The surface this binder covers on its target, phycocyanin from cyanobacteria (Cyanophyceae), is built from helices and the loops between them. It mixes exposed aromatic rings, small polar groups, a few greasy patches and several positively charged arginines. The binder is a 63-residue miniprotein whose first and fourth helices, with the loop before the fourth, make most of the contact. Everything here is computed, not measured: models generated each complex, and a scoring model predicted from it how well the binder holds on. Each variant is compared with the running best, and replaces it only if predicted to bind more strongly.

The target's sequence: MFLKSEDLVNRIKDPSIEGEFLENLASLSRQESFMLINEILGDRNALVRRFGLSLIKKINWNKDELLAFMEKGLLLRHPSEIRYWYEAIAPQLGFELILDLMETYIEKDPDVLQRAWYYLDLMIRSRFENLADRLKLIQTKFREKNGREVWALNQSAIISE

The starting binder, the first running best: SPFDDVIKLIKELTPEEKKELKKQFPNVDEFIKNYNPEDEEQVEQLDELFLIVPKILYKRMQQ

This is the structural model for those sequences.
């Protein structure tokens, strides 16, 4: 039995709620756990989505599961939240695979990328210098293919583009 | 926080750019004053600022 998003909104500030959910997840099959997390991550309430991201960080996931989570975050199109998705997922998945996934959206749905550039330059440049060139190439391809600019809050990304 | 980040950029806008911001987001001053991250509707409005503010700043850089 899992909690619905409505129950979670009222309990999100309860310090015991994370422990309760982790115990519930431990009693579920792998597939059931994956489905419950995806439901929480897709909730219309941003605090519920943030709670789901905190659960992701506490569990070991395989590569395919993490790619599915990352793609869900991209498809939600919330630029003010995308940083939290990178923070929750990149430690286990890695930015190489995140960039691979993002590159597929240049043609598939550039609006997804338009809402996803936020914080990415900073997170990669500060920790993963060898991927900074890769990100720049993806952004150049995005601009050329779509006739669009890369929008982000990072002033250096705005200026350099 | 994402809110704090976008507010920093808004403070750096020129008076003309702030006028453009208000044109696209008329209640922005009240939104900033009363922002509550627990309010679903206000989080969606923050997403709008994330789209509007960089676009305004990008126009400045288009020379």
């Amino acid at each position: 039995m899992f909690l619905k998003s409505e129950d979670l909104v009222n309990r999100i500030k309860d310090p015991s709620i994370e422990g309760e959910f982790l115990e519930n997840l431990a009693s579920l099959s792998r597939q059931e756990s994956f489905m419950l997390i995806n439901e929480i991550l897709g909730d219309r309430n941003a605090l519920v989505r943030r709670f789901g991201l905190s659960l992701i960080k506490k569990i070991n996931w395989n590569k395919d599961e993490l790619l599915a989570f990352m793609e869900k975050g991209l498809l939600l199109r919330h630029p003010s939240e995308i940083r939290y998705w990178y923070e929750a997922i990149a430690p286990q998945l890695g930015f190489e695979l995140i960039l691979d996934l993002m590159e597929t959206y240049i043609e598939k749905d550039p609006d997804v990328l338009q809402r996803a550039w936020y914080y990415l330059d900073l997170m990669i440049r500060s920790r993963f210098e060898n991927l900074a060139d890769r990100l720049k190439l993806i952004q150049t391809k995005f601009r050329e293919k779509n006739g669009r600019e890369v929008w982000a809050l990072n002033q250096s990304a705005i200026i350099s583009e | 926080s994402p809110f704090d980040d976008v507010i920093k950029l808004i403070k750096e806008l020129t008076p003309e750019e702030k006028k453009e911001l208000k044109k696209q987001f008329p209640n922005v001053d009240e939104f900033i004053k009363n922002y509550n991250p627990e309010d679903e509707e206000q989080v969606e409005q923050l997403d709008e600022l994330f789209l509007i503010v960089p676009k305004i700043l990008y126009k400045r850089m288009q020379q």

Rate glycine in place of Glu38, in the loop before helix 4: helps, hurts, or neutral?

Helps, by a plain margin in the prediction, so glycine is carried forward. Glu38 packs on the target's Lys13 and Leu47 and forms a salt bridge with Lys13. Gly38 gives that up, but its backbone hydrogen-bonds to target Asn45. Nearby, the binder's Pro37 now packs on Leu47 and Glu40 pairs with Arg49. Perhaps glycine's small size lets the loop sit closer.

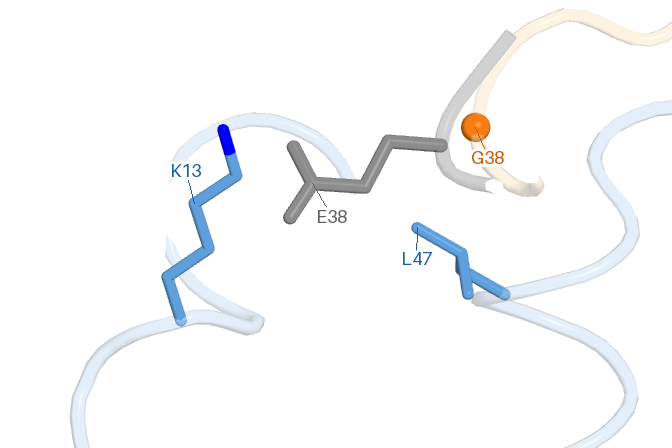
Glycine in place of Glu38, near target Lys13 and Leu47; the old side chain is gray, the new one orange and the target's residues blue. These views use one predicted model apiece and draw its polar contacts as dashes; the description keeps to bonds found in a majority of the models.

Is the variant with tryptophan in place of both Asp5 (helix 1) and Lys55 (helix 4) predicted to bind the target more strongly?

No, it appears to bind far more weakly. Asp5 has a salt bridge with the target's Arg83 and a hydrogen bond to Tyr119. Trp5 packs on Tyr118, Ile158, Ile159 and Glu161 instead, while Trp55 stays on Trp151, as Lys55 does. A likely cost is the lost charge pairing with Arg83, though the two edits are not separated.

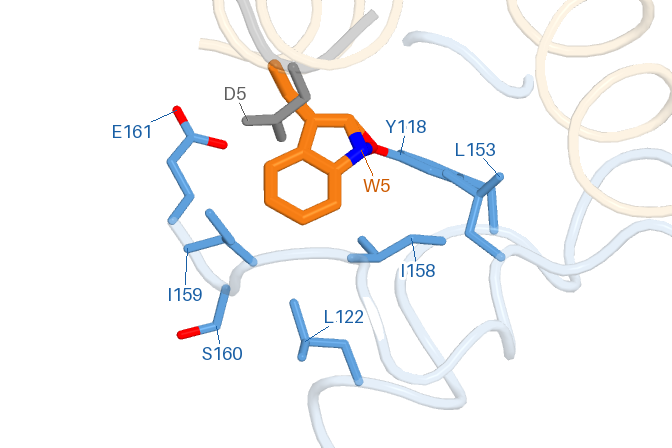
Tryptophan in place of Asp5, with target Tyr118, Ile158, Ile159 and Glu161 among the residues drawn.

Assuming the variant with isoleucine in place of Phe50, in helix 4, were built, would it beat the running best at binding the target?

Probably not; it is predicted to fall far short. Phe50 packs on the target's Pro79, Ser80, Tyr118 and Leu153, and its backbone hydrogen-bonds to Tyr118. Ile50 keeps the first three packing contacts but loses Leu153 and the backbone bond. Isoleucine is smaller and has no aromatic ring, which may leave this spot underfilled.

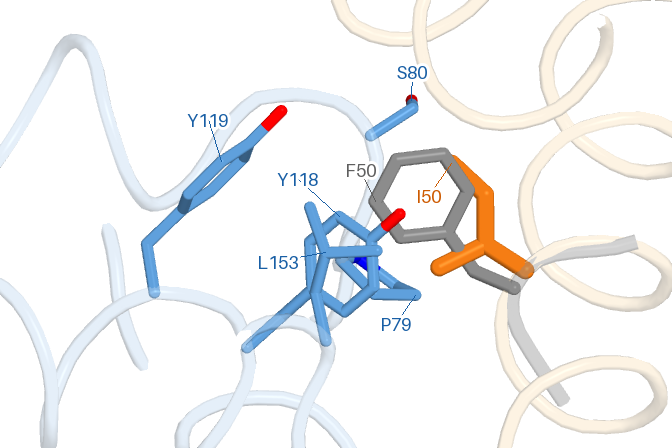
Isoleucine in place of Phe50, beside target Pro79, Ser80, Tyr118, Tyr119 and Leu153.

Rate phenylalanine in place of Ser1, at the chain's start, together with tyrosine in place of Met61, near the end of helix 4: helps, hurts, or neutral?

Hurts, plainly though not drastically, in the prediction. Phe1 makes only slight contact with the target's Arg83 and Tyr84, little more than Ser1 manages. Met61 packs on target Ile158, and Tyr61 holds no steady contact at all. Losing that greasy contact may matter, but the pair cannot be split.

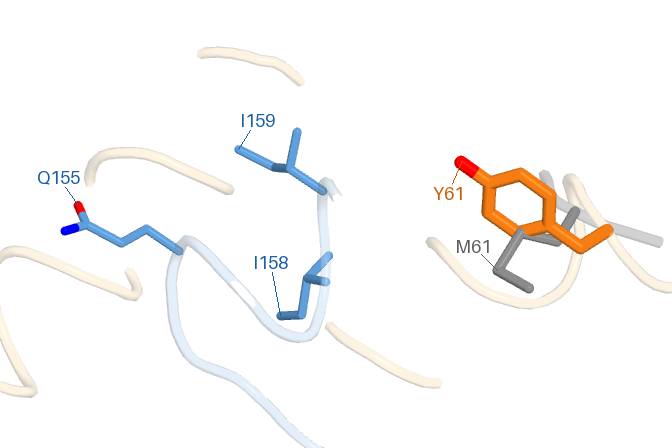
Tyrosine in place of Met61, near target Gln155, Ile158 and Ile159.

Is the variant with phenylalanine in place of Leu9 (helix 1) and methionine in place of Glu40 (helix 4) predicted to bind the target more strongly?

No, it appears to bind more weakly, by a plain margin. Phe9 keeps Leu9's packing on the target's Leu153 and adds Asn154. Met40 still packs on Arg44 and reaches Asn45, but the salt bridge from Glu40 to Arg49 is gone, as is Gly38's backbone hydrogen bond to Asn45. Methionine carries no charge to offer an arginine, a plausible part of the loss.

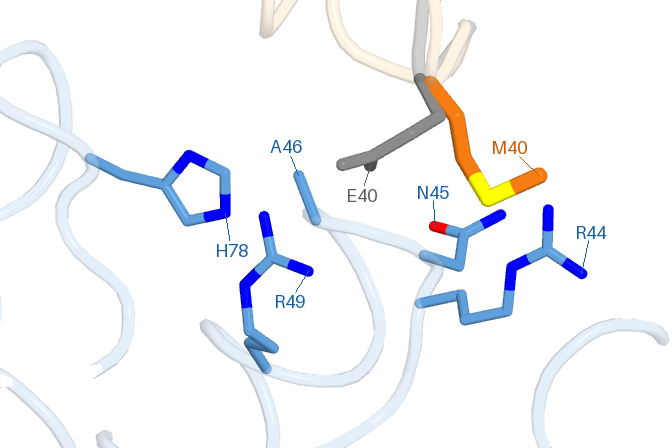
Methionine in place of Glu40, with target Arg44, Asn45 and Arg49 among the residues drawn.

Assuming the variant with leucine in place of Glu40 and isoleucine in place of Phe50, both in helix 4, were built, would it beat the running best?

Probably not; the prediction puts it far behind. Leu40 only grazes the target's Arg44 and cannot replace the salt bridge to Arg49. Ile50 again loses Leu153 and the backbone hydrogen bond to Tyr118. Since isoleucine at 50 is predicted to do great harm alone, it may account for much of this drop; leucine's share stays unknown.

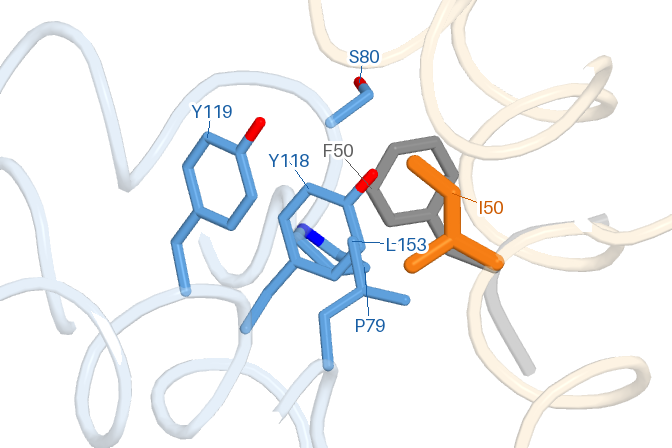
Isoleucine in place of Phe50 in the variant that also changes Glu40, beside target Pro79, Ser80, Tyr118, Tyr119 and Leu153.

Rate glutamate in place of Lys8, in helix 1: helps, hurts, or neutral?

Neutral, as far as the prediction can tell, so the running best stays as it is. Neither Lys8 nor Glu8 makes steady contact with the target. Even a full reversal of charge may count for little where nothing is in reach.

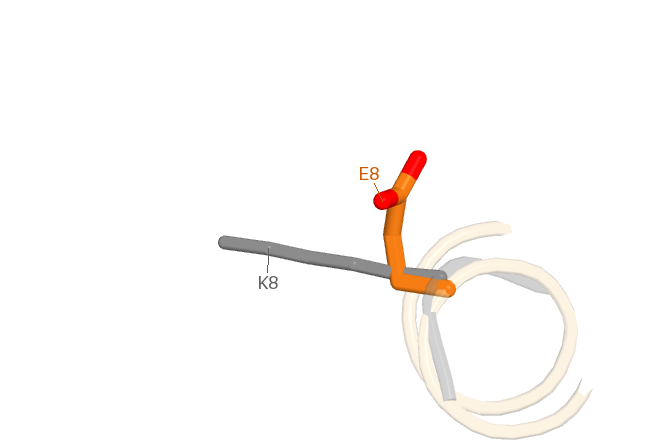
Glutamate in place of Lys8, with no target residue close enough to be drawn.

Is the variant with tyrosine in place of Gly38 (loop) and valine in place of Lys55 (helix 4) predicted to bind the target more strongly?

No, it appears to bind far more weakly. Tyr38 packs on the target's Lys13, but the backbone hydrogen bond to Asn45 disappears, along with Pro37's packing on Leu47 and Glu40's salt bridge with Arg49. Val55 still packs on Trp151, as Lys55 does. A bulky side chain at 38 may hold the loop away, though the valine edit cannot be cleared.

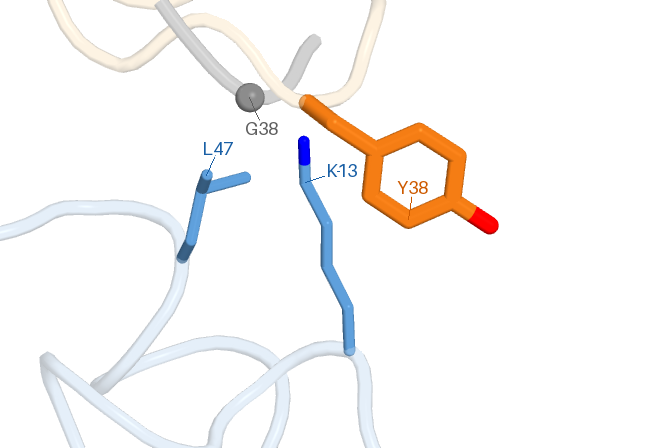
Tyrosine in place of Gly38, with the old binder laid onto the new pose, near target Lys13 and Leu47.

Assuming the variant with methionine in place of Glu40 and arginine in place of Pro54, both in helix 4, were built, would it beat the running best?

Probably not; it is expected to fall far short. Pro54 packs on the target's Trp151, Ala152 and Leu153, and Glu40 holds Arg49. For this variant the modelling settles on no reliable placement, so there are no new contacts to read. A long, charged arginine is a doubtful fit for a mostly greasy patch, but that remains a guess.

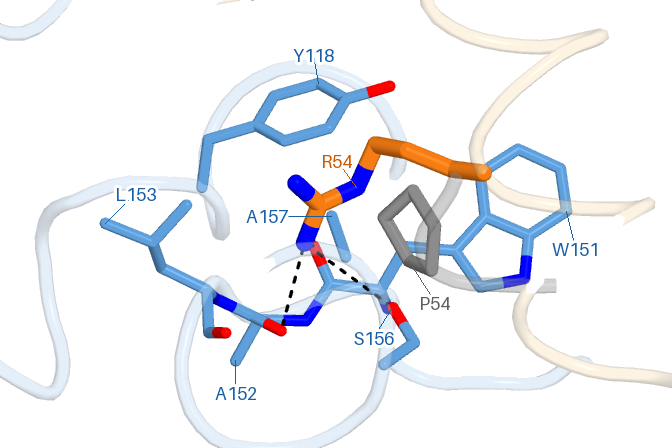
Arginine in place of Pro54, with target Trp151, Ala152 and Leu153 among the residues drawn.

Rate tryptophan in place of Leu51, in helix 4: helps, hurts, or neutral?

Hurts, and by a large margin in the prediction. Leu51 packs on the target's Arg115; Trp51 packs on Gln114 and Trp151 instead. On paper that is no loss, so the contacts don't explain the drop. Tryptophan's extra bulk may simply be hard to accommodate here.

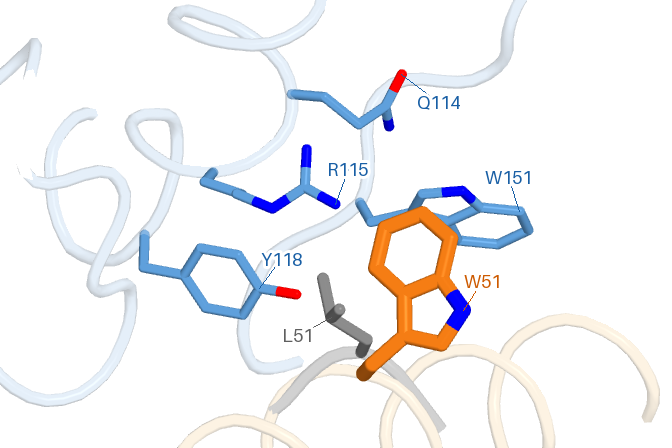
Tryptophan in place of Leu51, beside target Gln114, Arg115, Tyr118 and Trp151.

Is the variant with leucine in place of Asp5 (helix 1) and valine in place of Phe50 (helix 4) predicted to bind the target more strongly?

No, it appears to bind far more weakly. Leu5 packs on the target's Tyr119 and Leu153 but gives up the salt bridge with Arg83 and the hydrogen bond to Tyr119. Val50 keeps Pro79, Ser80 and Tyr118, yet loses Leu153 and the backbone bond to Tyr118, just as isoleucine does. Lost charge and lost aromatic bulk are both plausible causes, and the variant cannot apportion them.

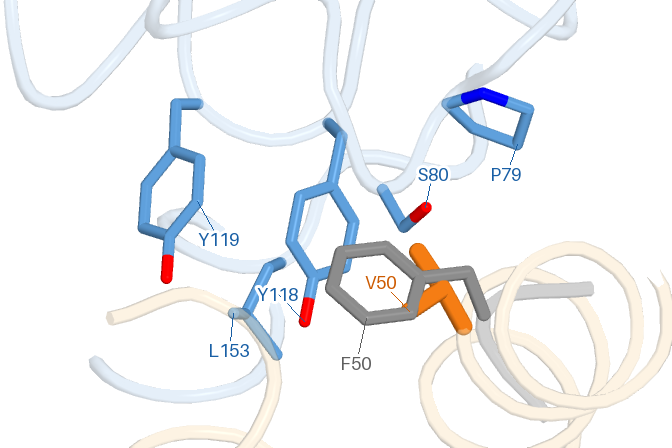
Valine in place of Phe50, beside target Pro79, Ser80, Tyr118, Tyr119 and Leu153.

Assuming the variant with asparagine in place of Gly38, in the loop, were built, would it beat the running best?

Probably not; it is predicted to land far behind. Asn38 only brushes the target's Leu47, and the backbone hydrogen bond to Asn45 is lost. The whole binder shifts: Pro37 leaves Leu47 and Glu40 trades its salt bridge with Arg49 for packing on Asn45. Here the edit stands alone, which suggests that even a modest side chain is too much at this position.

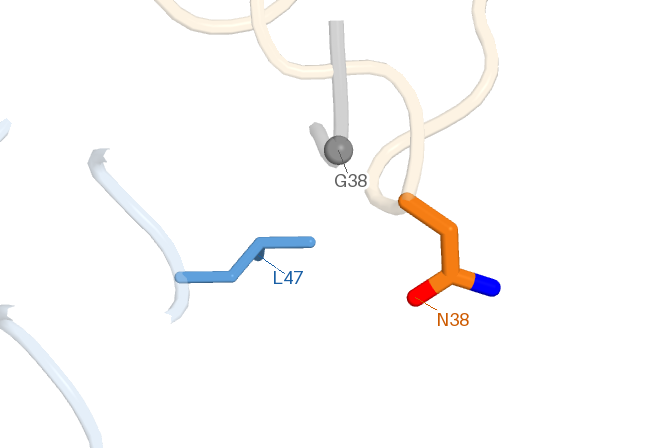
Asparagine in place of Gly38, near target Leu47.

Rate glutamate in place of Lys8 (helix 1) together with isoleucine in place of Pro54 (helix 4): helps, hurts, or neutral?

Helps, plainly, in the prediction, and both edits are carried forward. Ile54 packs on the target's Tyr118 and Trp151, where Pro54 touches Trp151, Ala152 and Leu153. The binder shifts, so that Ser1's backbone hydrogen-bonds to Tyr84, Pro2 packs on Glu81, and Asp5 hydrogen-bonds to Tyr84 rather than Tyr119. Glu8 now lies near Glu161, a like charge that should not help. As glutamate at 8 is neutral alone, the gain probably depends on isoleucine, though the two may act together.

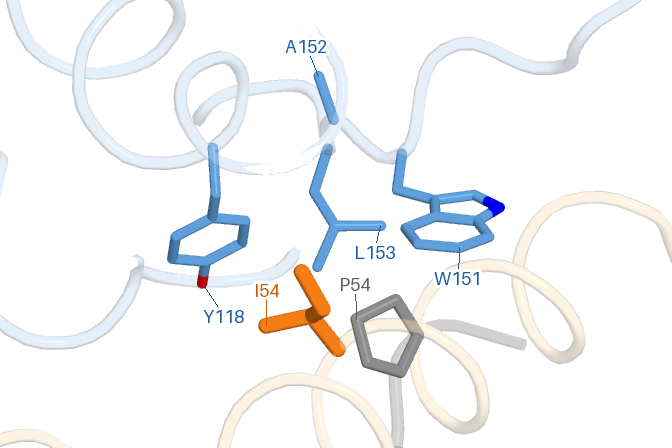
Isoleucine in place of Pro54, beside target Tyr118, Trp151, Ala152 and Leu153.

Is the variant with tryptophan in place of Pro2 (helix 1) and glycine in place of Asp47 (helix 4) predicted to bind the target more strongly?

No, it appears to bind far more weakly, and the modelling finds no dependable placement. Pro2 packs on the target's Ser80, Glu81 and Tyr84. Asp47 hydrogen-bonds to His78 and Ser80, including Ser80's backbone. Glycine has no side chain to make those bonds, a likely cost, but tryptophan's part is unresolved.

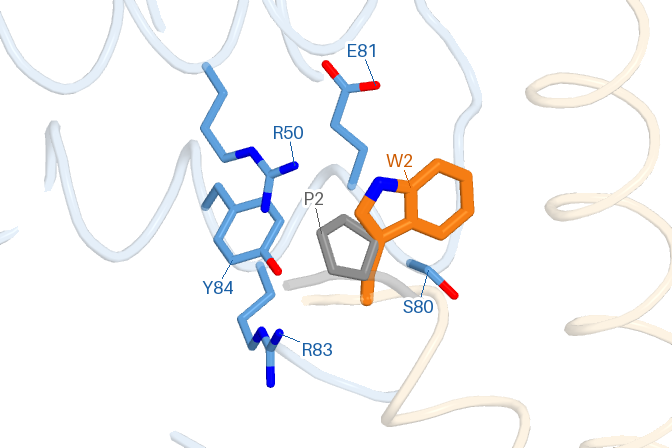
Tryptophan in place of Pro2, with target Ser80, Glu81 and Tyr84 among the residues drawn.

Assuming the variant with isoleucine in place of Leu46, in helix 4, were built, would it beat the running best?

Probably not; the prediction has it falling far short. Leu46 packs on the target's Ser80, which Ile46 hardly reaches. Elsewhere Asp5 no longer packs on Tyr119, nor Leu9 on Tyr118, although Tyr58 gains a hydrogen bond to Glu149. The two side chains are equally greasy, so shape is the likelier issue; the contacts only partly account for so large a drop.

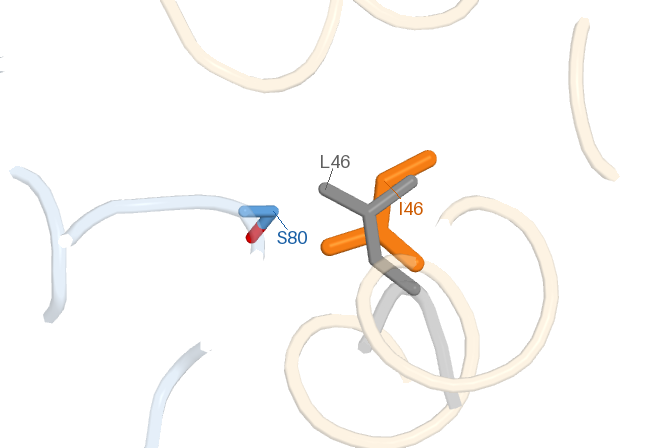
Isoleucine in place of Leu46, near target Ser80.

Rate histidine in place of Leu46, the same helix 4 position: helps, hurts, or neutral?

Hurts, again by a large margin in the prediction. His46 swaps packing on the target's Ser80 for a hydrogen bond to it. Meanwhile Ser1's backbone bond to Tyr84 and Pro2's packing on Ser80 and Glu81 are lost. One polar bond apparently does not make up for leucine's greasy contact.

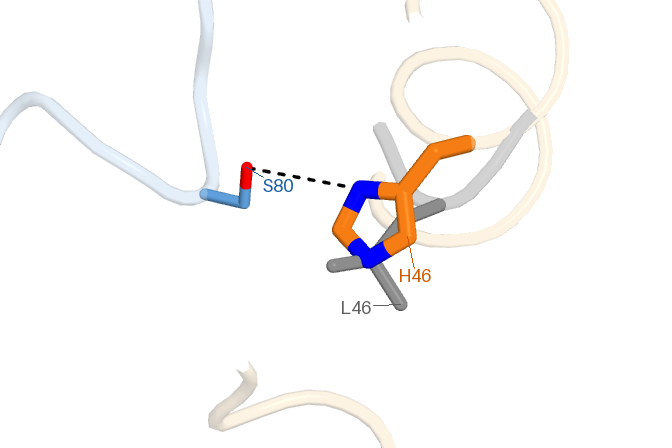
Histidine in place of Leu46, near target Ser80.

Is the variant with glutamate in place of Asp5 (helix 1) and arginine in place of Lys55 (helix 4) predicted to bind the target more strongly?

No, it appears to bind far more weakly. Glu5 keeps the salt bridge with the target's Arg83 and the hydrogen bond to Tyr84, but no longer packs on Tyr84 and Tyr119. Arg55 stays on Trp151. The charge is unchanged, so glutamate's extra length may be the trouble, with arginine's effect left open.

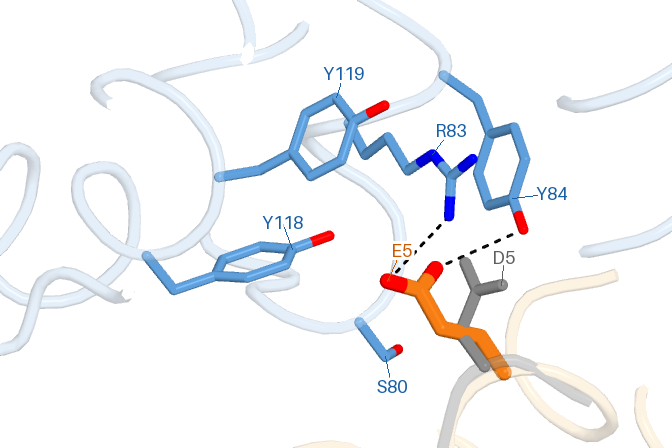
Glutamate in place of Asp5, with target Arg83, Tyr84 and Tyr119 among the residues drawn.

The running best at the end is therefore the variant with Glu8, Gly38 and Ile54, predicted to bind far more strongly than the starting binder: SPFDDVIELIKELTPEEKKELKKQFPNVDEFIKNYNPGDEEQVEQLDELFLIVIKILYKRMQQ

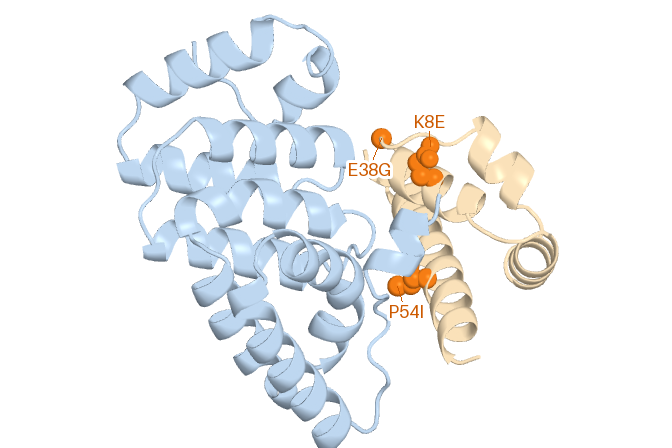
The whole final complex, target pale blue and binder pale orange, with the side chains that differ from the start as orange spheres.

What, then, does this target want from a binder? The predictions favor a compact, greasy face on helix 4. Phenylalanine at 50 suits target Pro79, Ser80 and Tyr118, and smaller isoleucine or valine is best avoided. Leucine is favored at 46, against Ser80, and at 51, near Pro79 and Trp151. Isoleucine looks good at 54, against Tyr118 and Trp151, though it was tried there only alongside the edit at 8.

Polar partners matter too. Aspartate at 5 meets Arg83 and Tyr84, and every replacement fares far worse, though always with a second edit. Aspartate at 47 appears to serve His78 and Ser80, but its loss was never tested alone. An acid at 40, near Arg44 and Arg49, seems preferable to methionine or leucine, with the same doubt. In the loop, position 38 favors glycine, with no side chain to crowd Asn45 and Leu47. Position 8 tolerates a change of charge, and position 55 gets no clear verdict, since its edits never come alone.